# Mutating a helical minibinder against a putative nickel-responsive regulator

The starting design was an 81-residue minibinder whose second helix lay across the β-strands of its target, a putative nickel-responsive regulator from Bacteroidota.

Target sequence: MSLKRFGVSLEDNLLESLDQYVNENGFANRSQAIRFLVEKNVAEKKWQCNHIVAGTIILMYDQVKKEIASRIADIQQNYQDVILSSSQYYVNRNFCLHIATVMGTAYRLTELSDRLTTIKGLKHGKLVMSRAD

Starting design: GEEELIERYAEVARERQRSLRRLARLLRRLRAVARDGGEEEEIRVLLEVVETQARIGVAAFVMLRLAVARARARRERRRRQ

The predicted pose of the binder on its target:
Amino acid sequence: MSLKRFGVSLEDNLLESLDQYVNENGFANRSQAIRFLVEKNVAEKKWQCNHIVAGTIILMYDQVKKEIASRIADIQQNYQDVILSSSQYYVNRNFCLHIATVMGTAYRLTELSDRLTTIKGLKHGKLVMSRAD
Amino acid sequence: GEEELIERYAEVARERQRSLRRLARLLRRLRAVARDGGEEEEIRVLLEVVETQARIGVAAFVMLRLAVARARARRERRRRQ
Repeated sequence: MSLKRFGVSLEDNLLESLDQYVNENGFANRSQAIRFLVEKNVAEKKWQCNHIVAGTIILMYDQVKKEIASRIADIQQNYQDVILSSSQYYVNRNFCLHIATVMGTAYRLTELSDRLTTIKGLKHGKLVMSRAD
Repeated sequence: GEEELIERYAEVARERQRSLRRLARLLRRLRAVARDGGEEEEIRVLLEVVETQARIGVAAFVMLRLAVARARARRERRRRQ
């Protein structure tokens, strides 16, 4: 695709830092350094998303709302590859606590957690995780 | 390398220990809240207990994975000698 040009305004101290970076790393110009920094940032975000993590998803909901339990099951069916175990606990007469232990890429676990924790009517939803690779 | 695995294991172990201390504090709070507090506060403390237990379990699982990785690295090094 074609290159695009744009202008940018930076505070003096940031521009000095950019020029020092250009010089120290042997870039031909500011544009080359900026391209490198953007590419590096994109690569780092992709790398962080691809780490293997272990985690626990914690959901709490009113146990009379059976549609929530069905929705959890439907979502988890599409993520069986990352689910190690799934358990339900009945906390007093009113609440069900659903706990799923999971392991997979940070991207996939975050996707699962987002789908589960945004179910309408939940009282609580959280993913606890730690890097496992 | 093997040294990185040892350091990561120690880091996760420290996190687990901090979570265990937090759990002890939460259980003391739970007793006080169950005696004197309302239902909403009791549920909030119970959710913190559940979260803290989850952190302890995840840490233990990660420590196991790191120990297996370290054992494999040691076996591979010995095979090359």

Along that helix, binder residues I43, L47, V50, A54, V58, F61 and V62 formed a nonpolar stripe, accompanied by the charged E51, R55 and R65. From the first helix, R8 reached the target's C-terminal tail. Nothing was measured in the laboratory: the structures were computed, and each effect was judged by a model's assessment of the predicted interface.

## Round 1: L47E, V50A and F61L

The first round changed L to E at position 47, V to A at position 50 and F to L at position 61. On the target, L47 had touched M60 and H124, V50 had met I58 and L97, and F61 had rested on A54, L84 and M103. Predicted affinity was lower, so the starting design remained the current lead. The variant could not be placed reliably. Burying a charge and shrinking a nonpolar side chain were plausible costs, but no single mutation could be blamed.

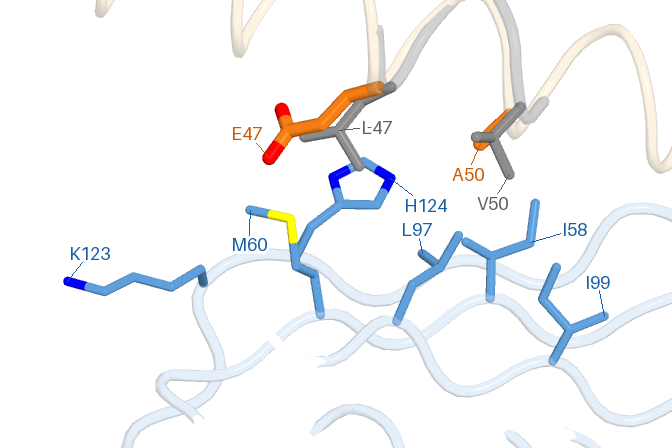
V50A and L47E, overlaid on the earlier pose near target I58, M60, L97 and H124, with old side chains gray, new ones orange and target residues blue. Each close-up shows one of several predicted models, with close polar atoms joined by dashes; the text counts only contacts that most of the models share.

## Round 2: F61I

Changing F to I at position 61 removed the ring that lay against target A54, L84 and M103. The mutation was predicted to be harmless, though no improvement, and was not kept. Isoleucine reached only target A54, suggesting that the ring's other contacts were dispensable.

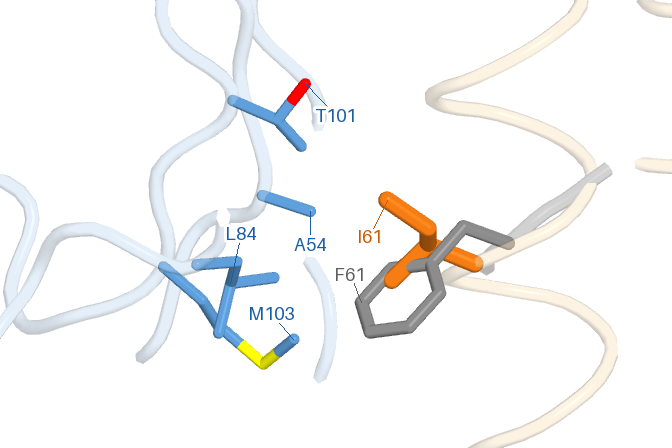
F61I beside target A54, L84, T101 and M103.

## Round 3: E51P, F61Y and R65W

This round combined E to P at position 51, F to Y at position 61 and R to W at position 65. E51 had formed a salt bridge with target K126, F61 and R65 had both touched target M103, and R65 had hydrogen-bonded to the backbone of target A132. The variant came out far behind in the prediction and was dropped. No dependable pose emerged. Proline may have disrupted the binding helix, although its effect was not isolated.

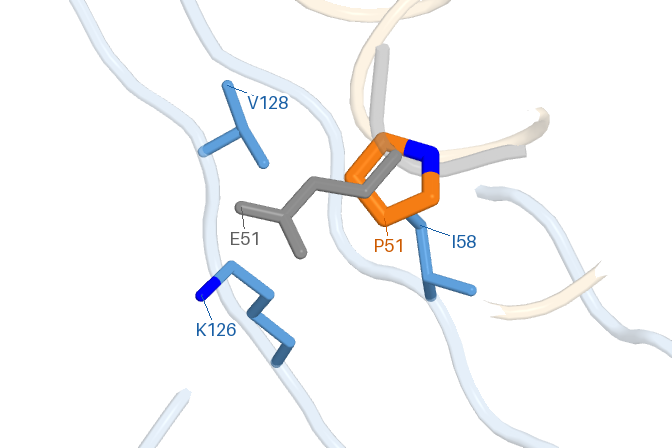
E51P near target I58, K126 and V128.

## Round 4: R55L

Binder R55 had leaned on target V128, close to the like charge of target K126. Mutating R to L at position 55 was predicted to be very harmful, and arginine stayed. The binder's placement became uncertain, so contacts offered no explanation; this site beside the nonpolar stripe may prefer a polar side chain.

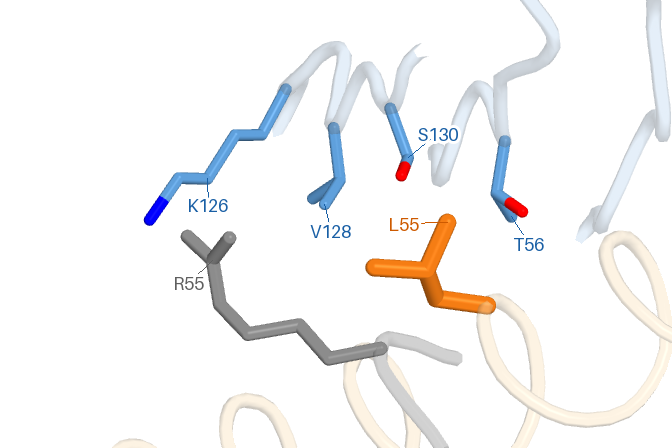
R55L among target T56, K126, V128 and S130.

## Round 5: R8E

The mutation of R to E at position 8 reversed the charge of a residue that sat near target R131 and hydrogen-bonded to the backbone of target D133. Predicted affinity fell, leaving the current lead unchanged. No trustworthy pose was found. Glutamate might seem a natural partner for R131, but its side chain cannot donate a hydrogen bond to a backbone carbonyl, which may have mattered more.

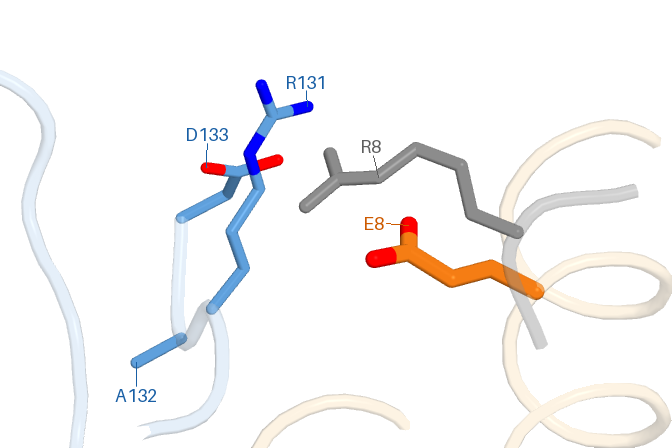
R8E beside target R131, A132 and D133.

## Round 6: E42W

Next came E to W at position 42, a second-helix site without a persistent target contact. The variant came out ahead in the prediction and became the current lead. Tryptophan settled against target V91, probably extending the nonpolar interface with its large ring. Elsewhere, binder I43 gained target K123 and binder V62 gained target R131, while binder F61 lost target L84.

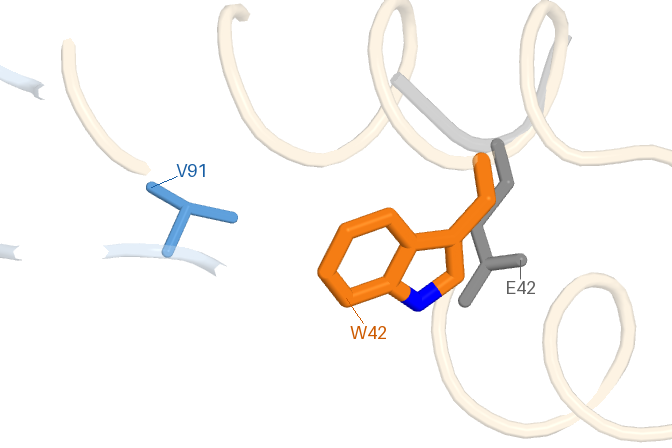
E42W next to target V91.

## Round 7: R8D

Binder R8 now lay against target R131 and hydrogen-bonded to the backbone of both R131 and D133. With R to D at position 8, predicted affinity was far lower, and the mutation was discarded. Aspartate only grazed R131, and binder R65 lost its bond to target A132. The short acid apparently had neither the reach nor the hydrogen-bond donors to hold the tail.

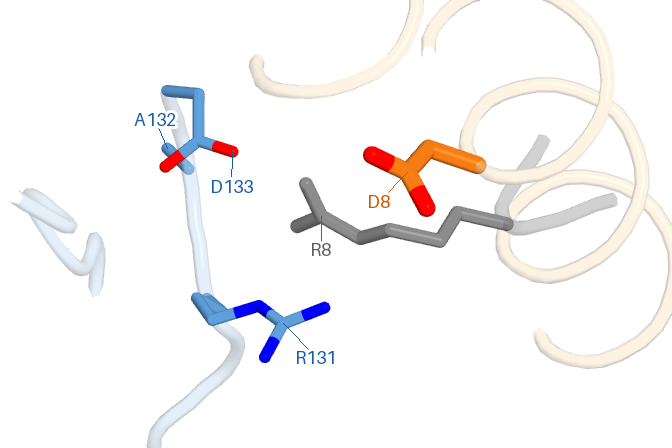
R8D near target R131, A132 and D133.

## Round 8: V58D

Mutating V to D at position 58 altered a residue nestled against target A54, G55 and S130. The change was predicted to be severely harmful and was rejected. The model found no convincing arrangement of the complex. The likely cost was stripping water from a carboxylate at a snug site with no compensating charge.

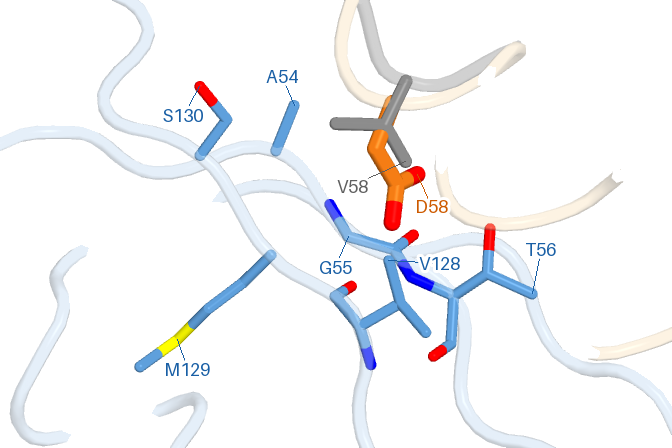
V58D, overlaid on the earlier pose, with target A54, G55, T56 and S130.

## Round 9: F61L

The change of F to L at position 61, where the ring still touched target A54 and M103, was now made alone. Predicted affinity was higher, and the mutation joined W42 in the current lead. Leucine kept both contacts, perhaps fitting more comfortably than the rigid ring or β-branched isoleucine. Binder R8 also traded its bond to target D133 for one to S130. A mutation from the losing combination of round 1 thus looked useful alone, albeit in a different background.

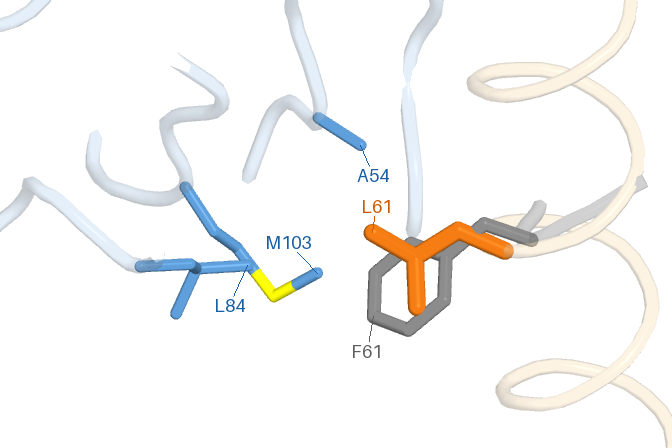
F61L with target A54, L84 and M103.

## Round 10: R55E

Changing R to E at position 55 reversed a charge that lay on target V128 near K126. Predicted affinity was about the same, so arginine was retained. Glutamate still touched V128, and binder E51 picked up target I58 and H124. Repulsion from K126 therefore seemed a minor burden, and alongside round 4 this suggested that polarity mattered more than the sign of the charge.

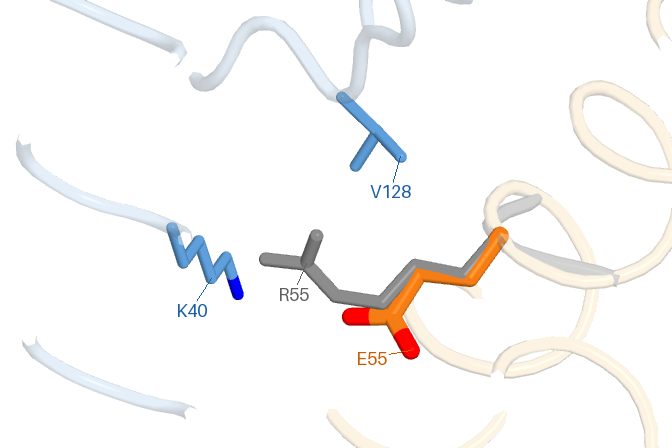
R55E near target K40 and V128, with the old binder overlaid on the new pose.

## Round 11: A54Y, R55E and R65W

This variant carried A to Y at position 54, R to E at position 55 and R to W at position 65. Binder A54 had touched target T56 and V128, while R55 had met target V128 and R65 target M103. It finished far behind in the prediction and was set aside. Tyrosine contacted target T56 and I99, glutamate kept V128, and tryptophan spread over I52, M103 and A132. Since R55E alone had been neutral, crowding by one or both aromatic residues was the likelier cause.

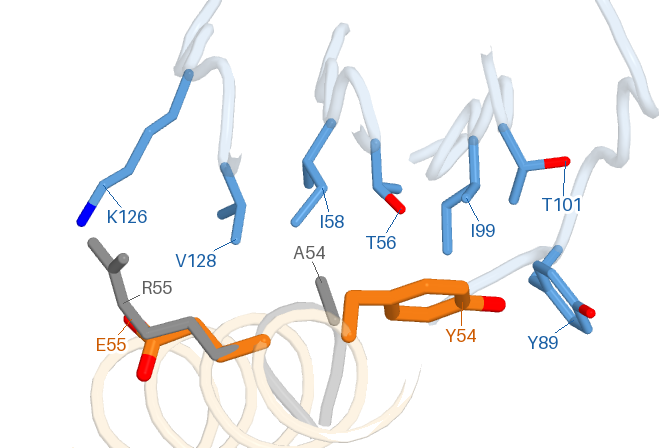
A54Y and R55E among target T56, I99, K126 and V128.

## Round 12: V68A

The mutation of V to A at position 68 trimmed a second-helix residue with no lasting target contact. It made little difference to the prediction and was not adopted. Alanine was equally unengaged, consistent with a site outside the interface.

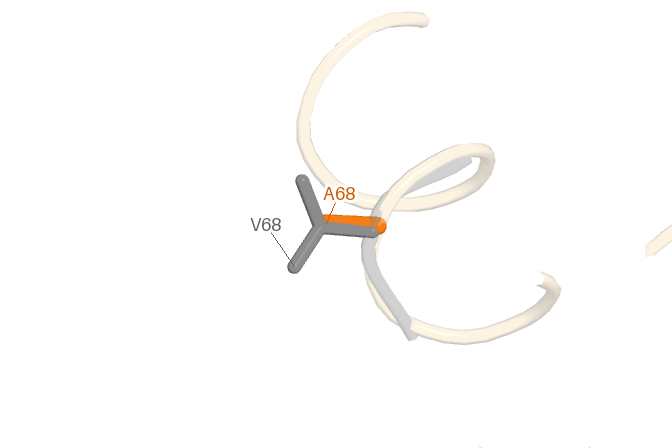
V68A, with no target residue close enough to draw.

## Round 13: A24P

In the first helix, A to P at position 24 replaced a residue that stood clear of the target. The mutation was predicted to be helpful and entered the current lead. Proline made no stable target contact either. Binder R8 regained its packing against target R131, while binder E39 and L46 lost contacts with target N92 and V91, respectively. Proline may have reshaped the first helix, but the contacts did not explain the gain.

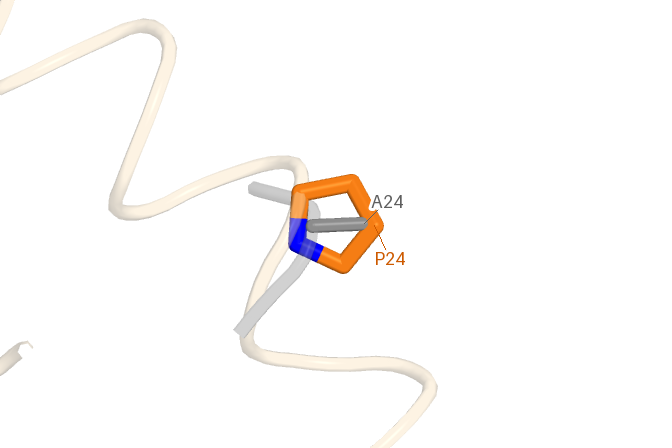
A24P, with no target residue within drawing range.

## Round 14: E51Y

Binder E51 had packed against target K126 and paired with its charge. Replacing E with Y at position 51 left predicted affinity essentially level, and the current lead stood. Tyrosine lay against target I58 and K126, so added packing may have offset the lost salt bridge.

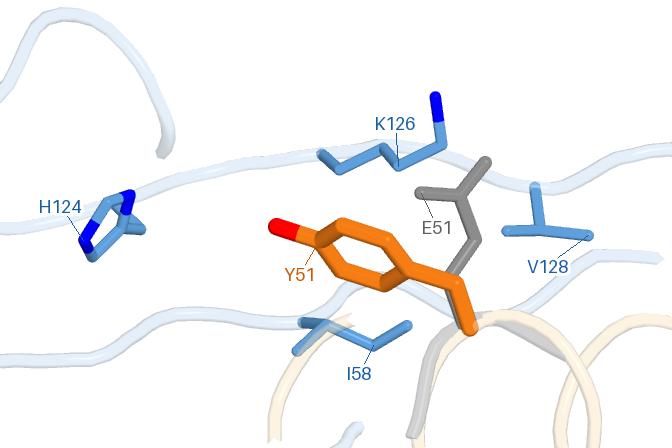
E51Y beside target I58, H124, K126 and V128.

## Round 15: Q17A, L30Q and L64R

Three residues lacking regular target contacts changed together: Q to A at position 17 and L to Q at position 30 in the first helix, and L to R at position 64 in the second. The combination came out ahead in the prediction, and all three were carried forward. None engaged the target, although binder E39 now rested on target F95. The benefit was presumably indirect and could not be assigned to one mutation.

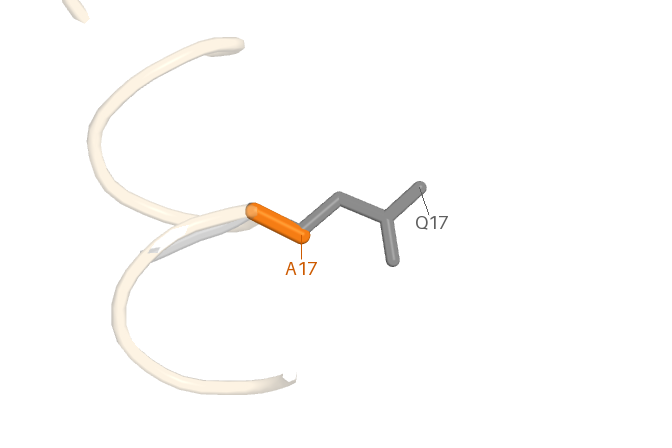
Q17A, with no target residue near enough to show.

## Round 16: R8K

Changing R to K at position 8 preserved the charge of a residue that hydrogen-bonded to target S130 and the backbone of R131. Predicted affinity was lower, and arginine was kept. Lysine merely brushed those residues. Positive charge alone thus seemed insufficient; arginine's broad guanidinium group, with its several hydrogen-bond donors, probably made the difference.

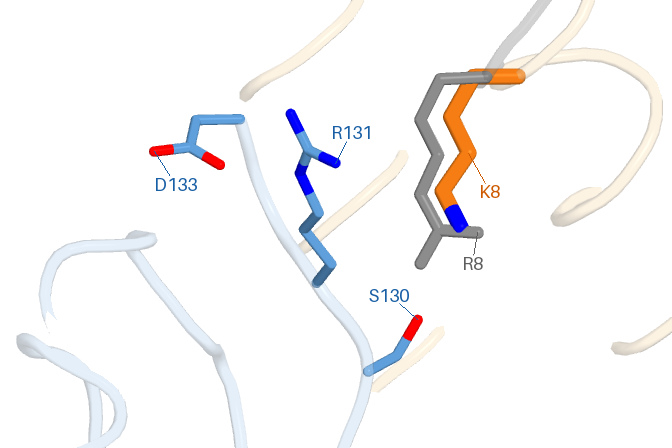
R8K near target S130, R131 and D133.

## Round 17: W42E, L47Q and R65M

This round changed W to E at position 42, L to Q at position 47 and R to M at position 65. On the target, W42 had covered V91 and N92, L47 had touched M60 and H124, and R65 had met M103 and bonded to the A132 backbone. The set was predicted to be very harmful and was dropped. Glutamate formed a salt bridge with target R93, and the other two kept their packing partners. However, the tryptophan contacts, the backbone bond and binder E51's salt bridge disappeared, and these losses may have acted together.

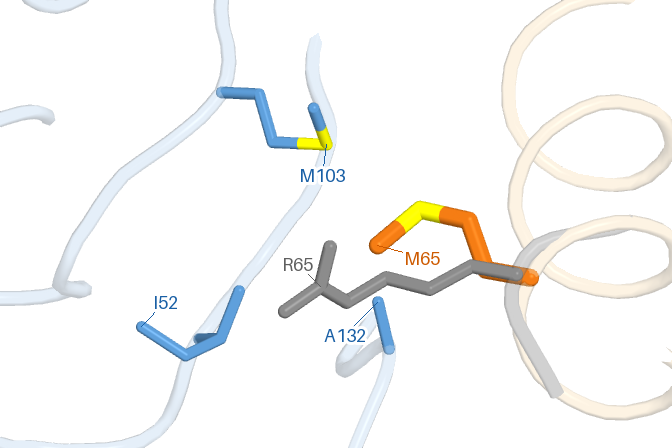
R65M with target I52, M103 and A132.

## Round 18: R55M, V62Y and R65W

Here the mutations were R to M at position 55, V to Y at position 62 and R to W at position 65. On the target, R55 had touched V128, V62 had lain along S130 to A132, and R65 had held M103 and A132. Predicted affinity was much lower, so the current lead stayed. Methionine reached target V128 and S130, tyrosine contacted target I52 to A54 and S130, and tryptophan met target I52 and M103. Binder R8 lost its hydrogen bonds, hinting that the added bulk disturbed its hold on the tail, though no mutation was isolated.

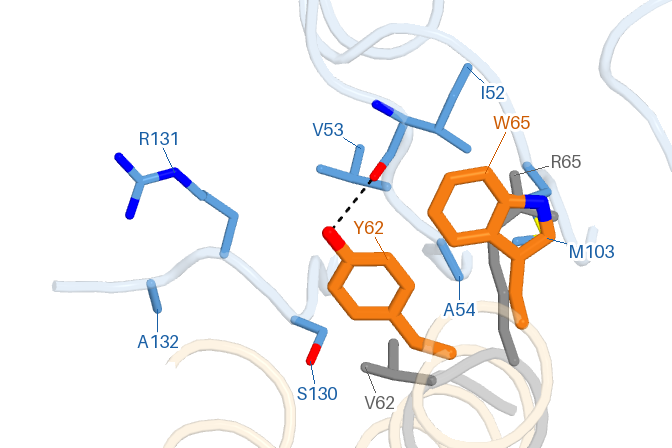
V62Y and R65W among target I52, V53, A54, M103 and S130.

## The resulting design and what the target favored

The best design was that of round 15, carrying Q17A, A24P, L30Q, E42W, F61L and L64R. It came out far ahead of the starting design in the prediction, with a confidently modelled interface.

Final design: GEEELIERYAEVARERARSLRRLPRLLRRQRAVARDGGEEEWIRVLLEVVETQARIGVAALVMRRLAVARARARRERRRRQ

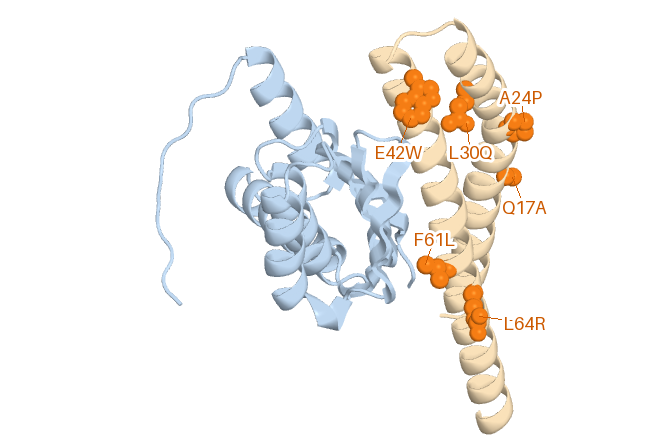
The final complex, with the target pale blue, the binder pale orange and side chains that differ from the start as orange spheres.

The predictions favored a helix presenting compact nonpolar side chains to the target's strands, through binder I43, L46, L47, V50, A54, V58 and V62. Tryptophan at position 42 extended this surface to target V91 and N92. Leucine was preferred at position 61, although it was not among the final design's contacts. Along the target's tail, the favored residue was arginine at binder position 8, apparently for its hydrogen bonds. R65 seemed to play a similar part but was never mutated alone. Position 51 accepted glutamate or tyrosine, and position 55 either arginine or glutamate.

The predictions disfavored aspartate at position 58, leucine at position 55 and every replacement tried for R8. They also went against combinations that put polar residues at position 47, proline at 51, or large aromatics at 54, 62 or 65. Gains came instead from the margins of the interface and from sites away from it, with the nonpolar center left intact.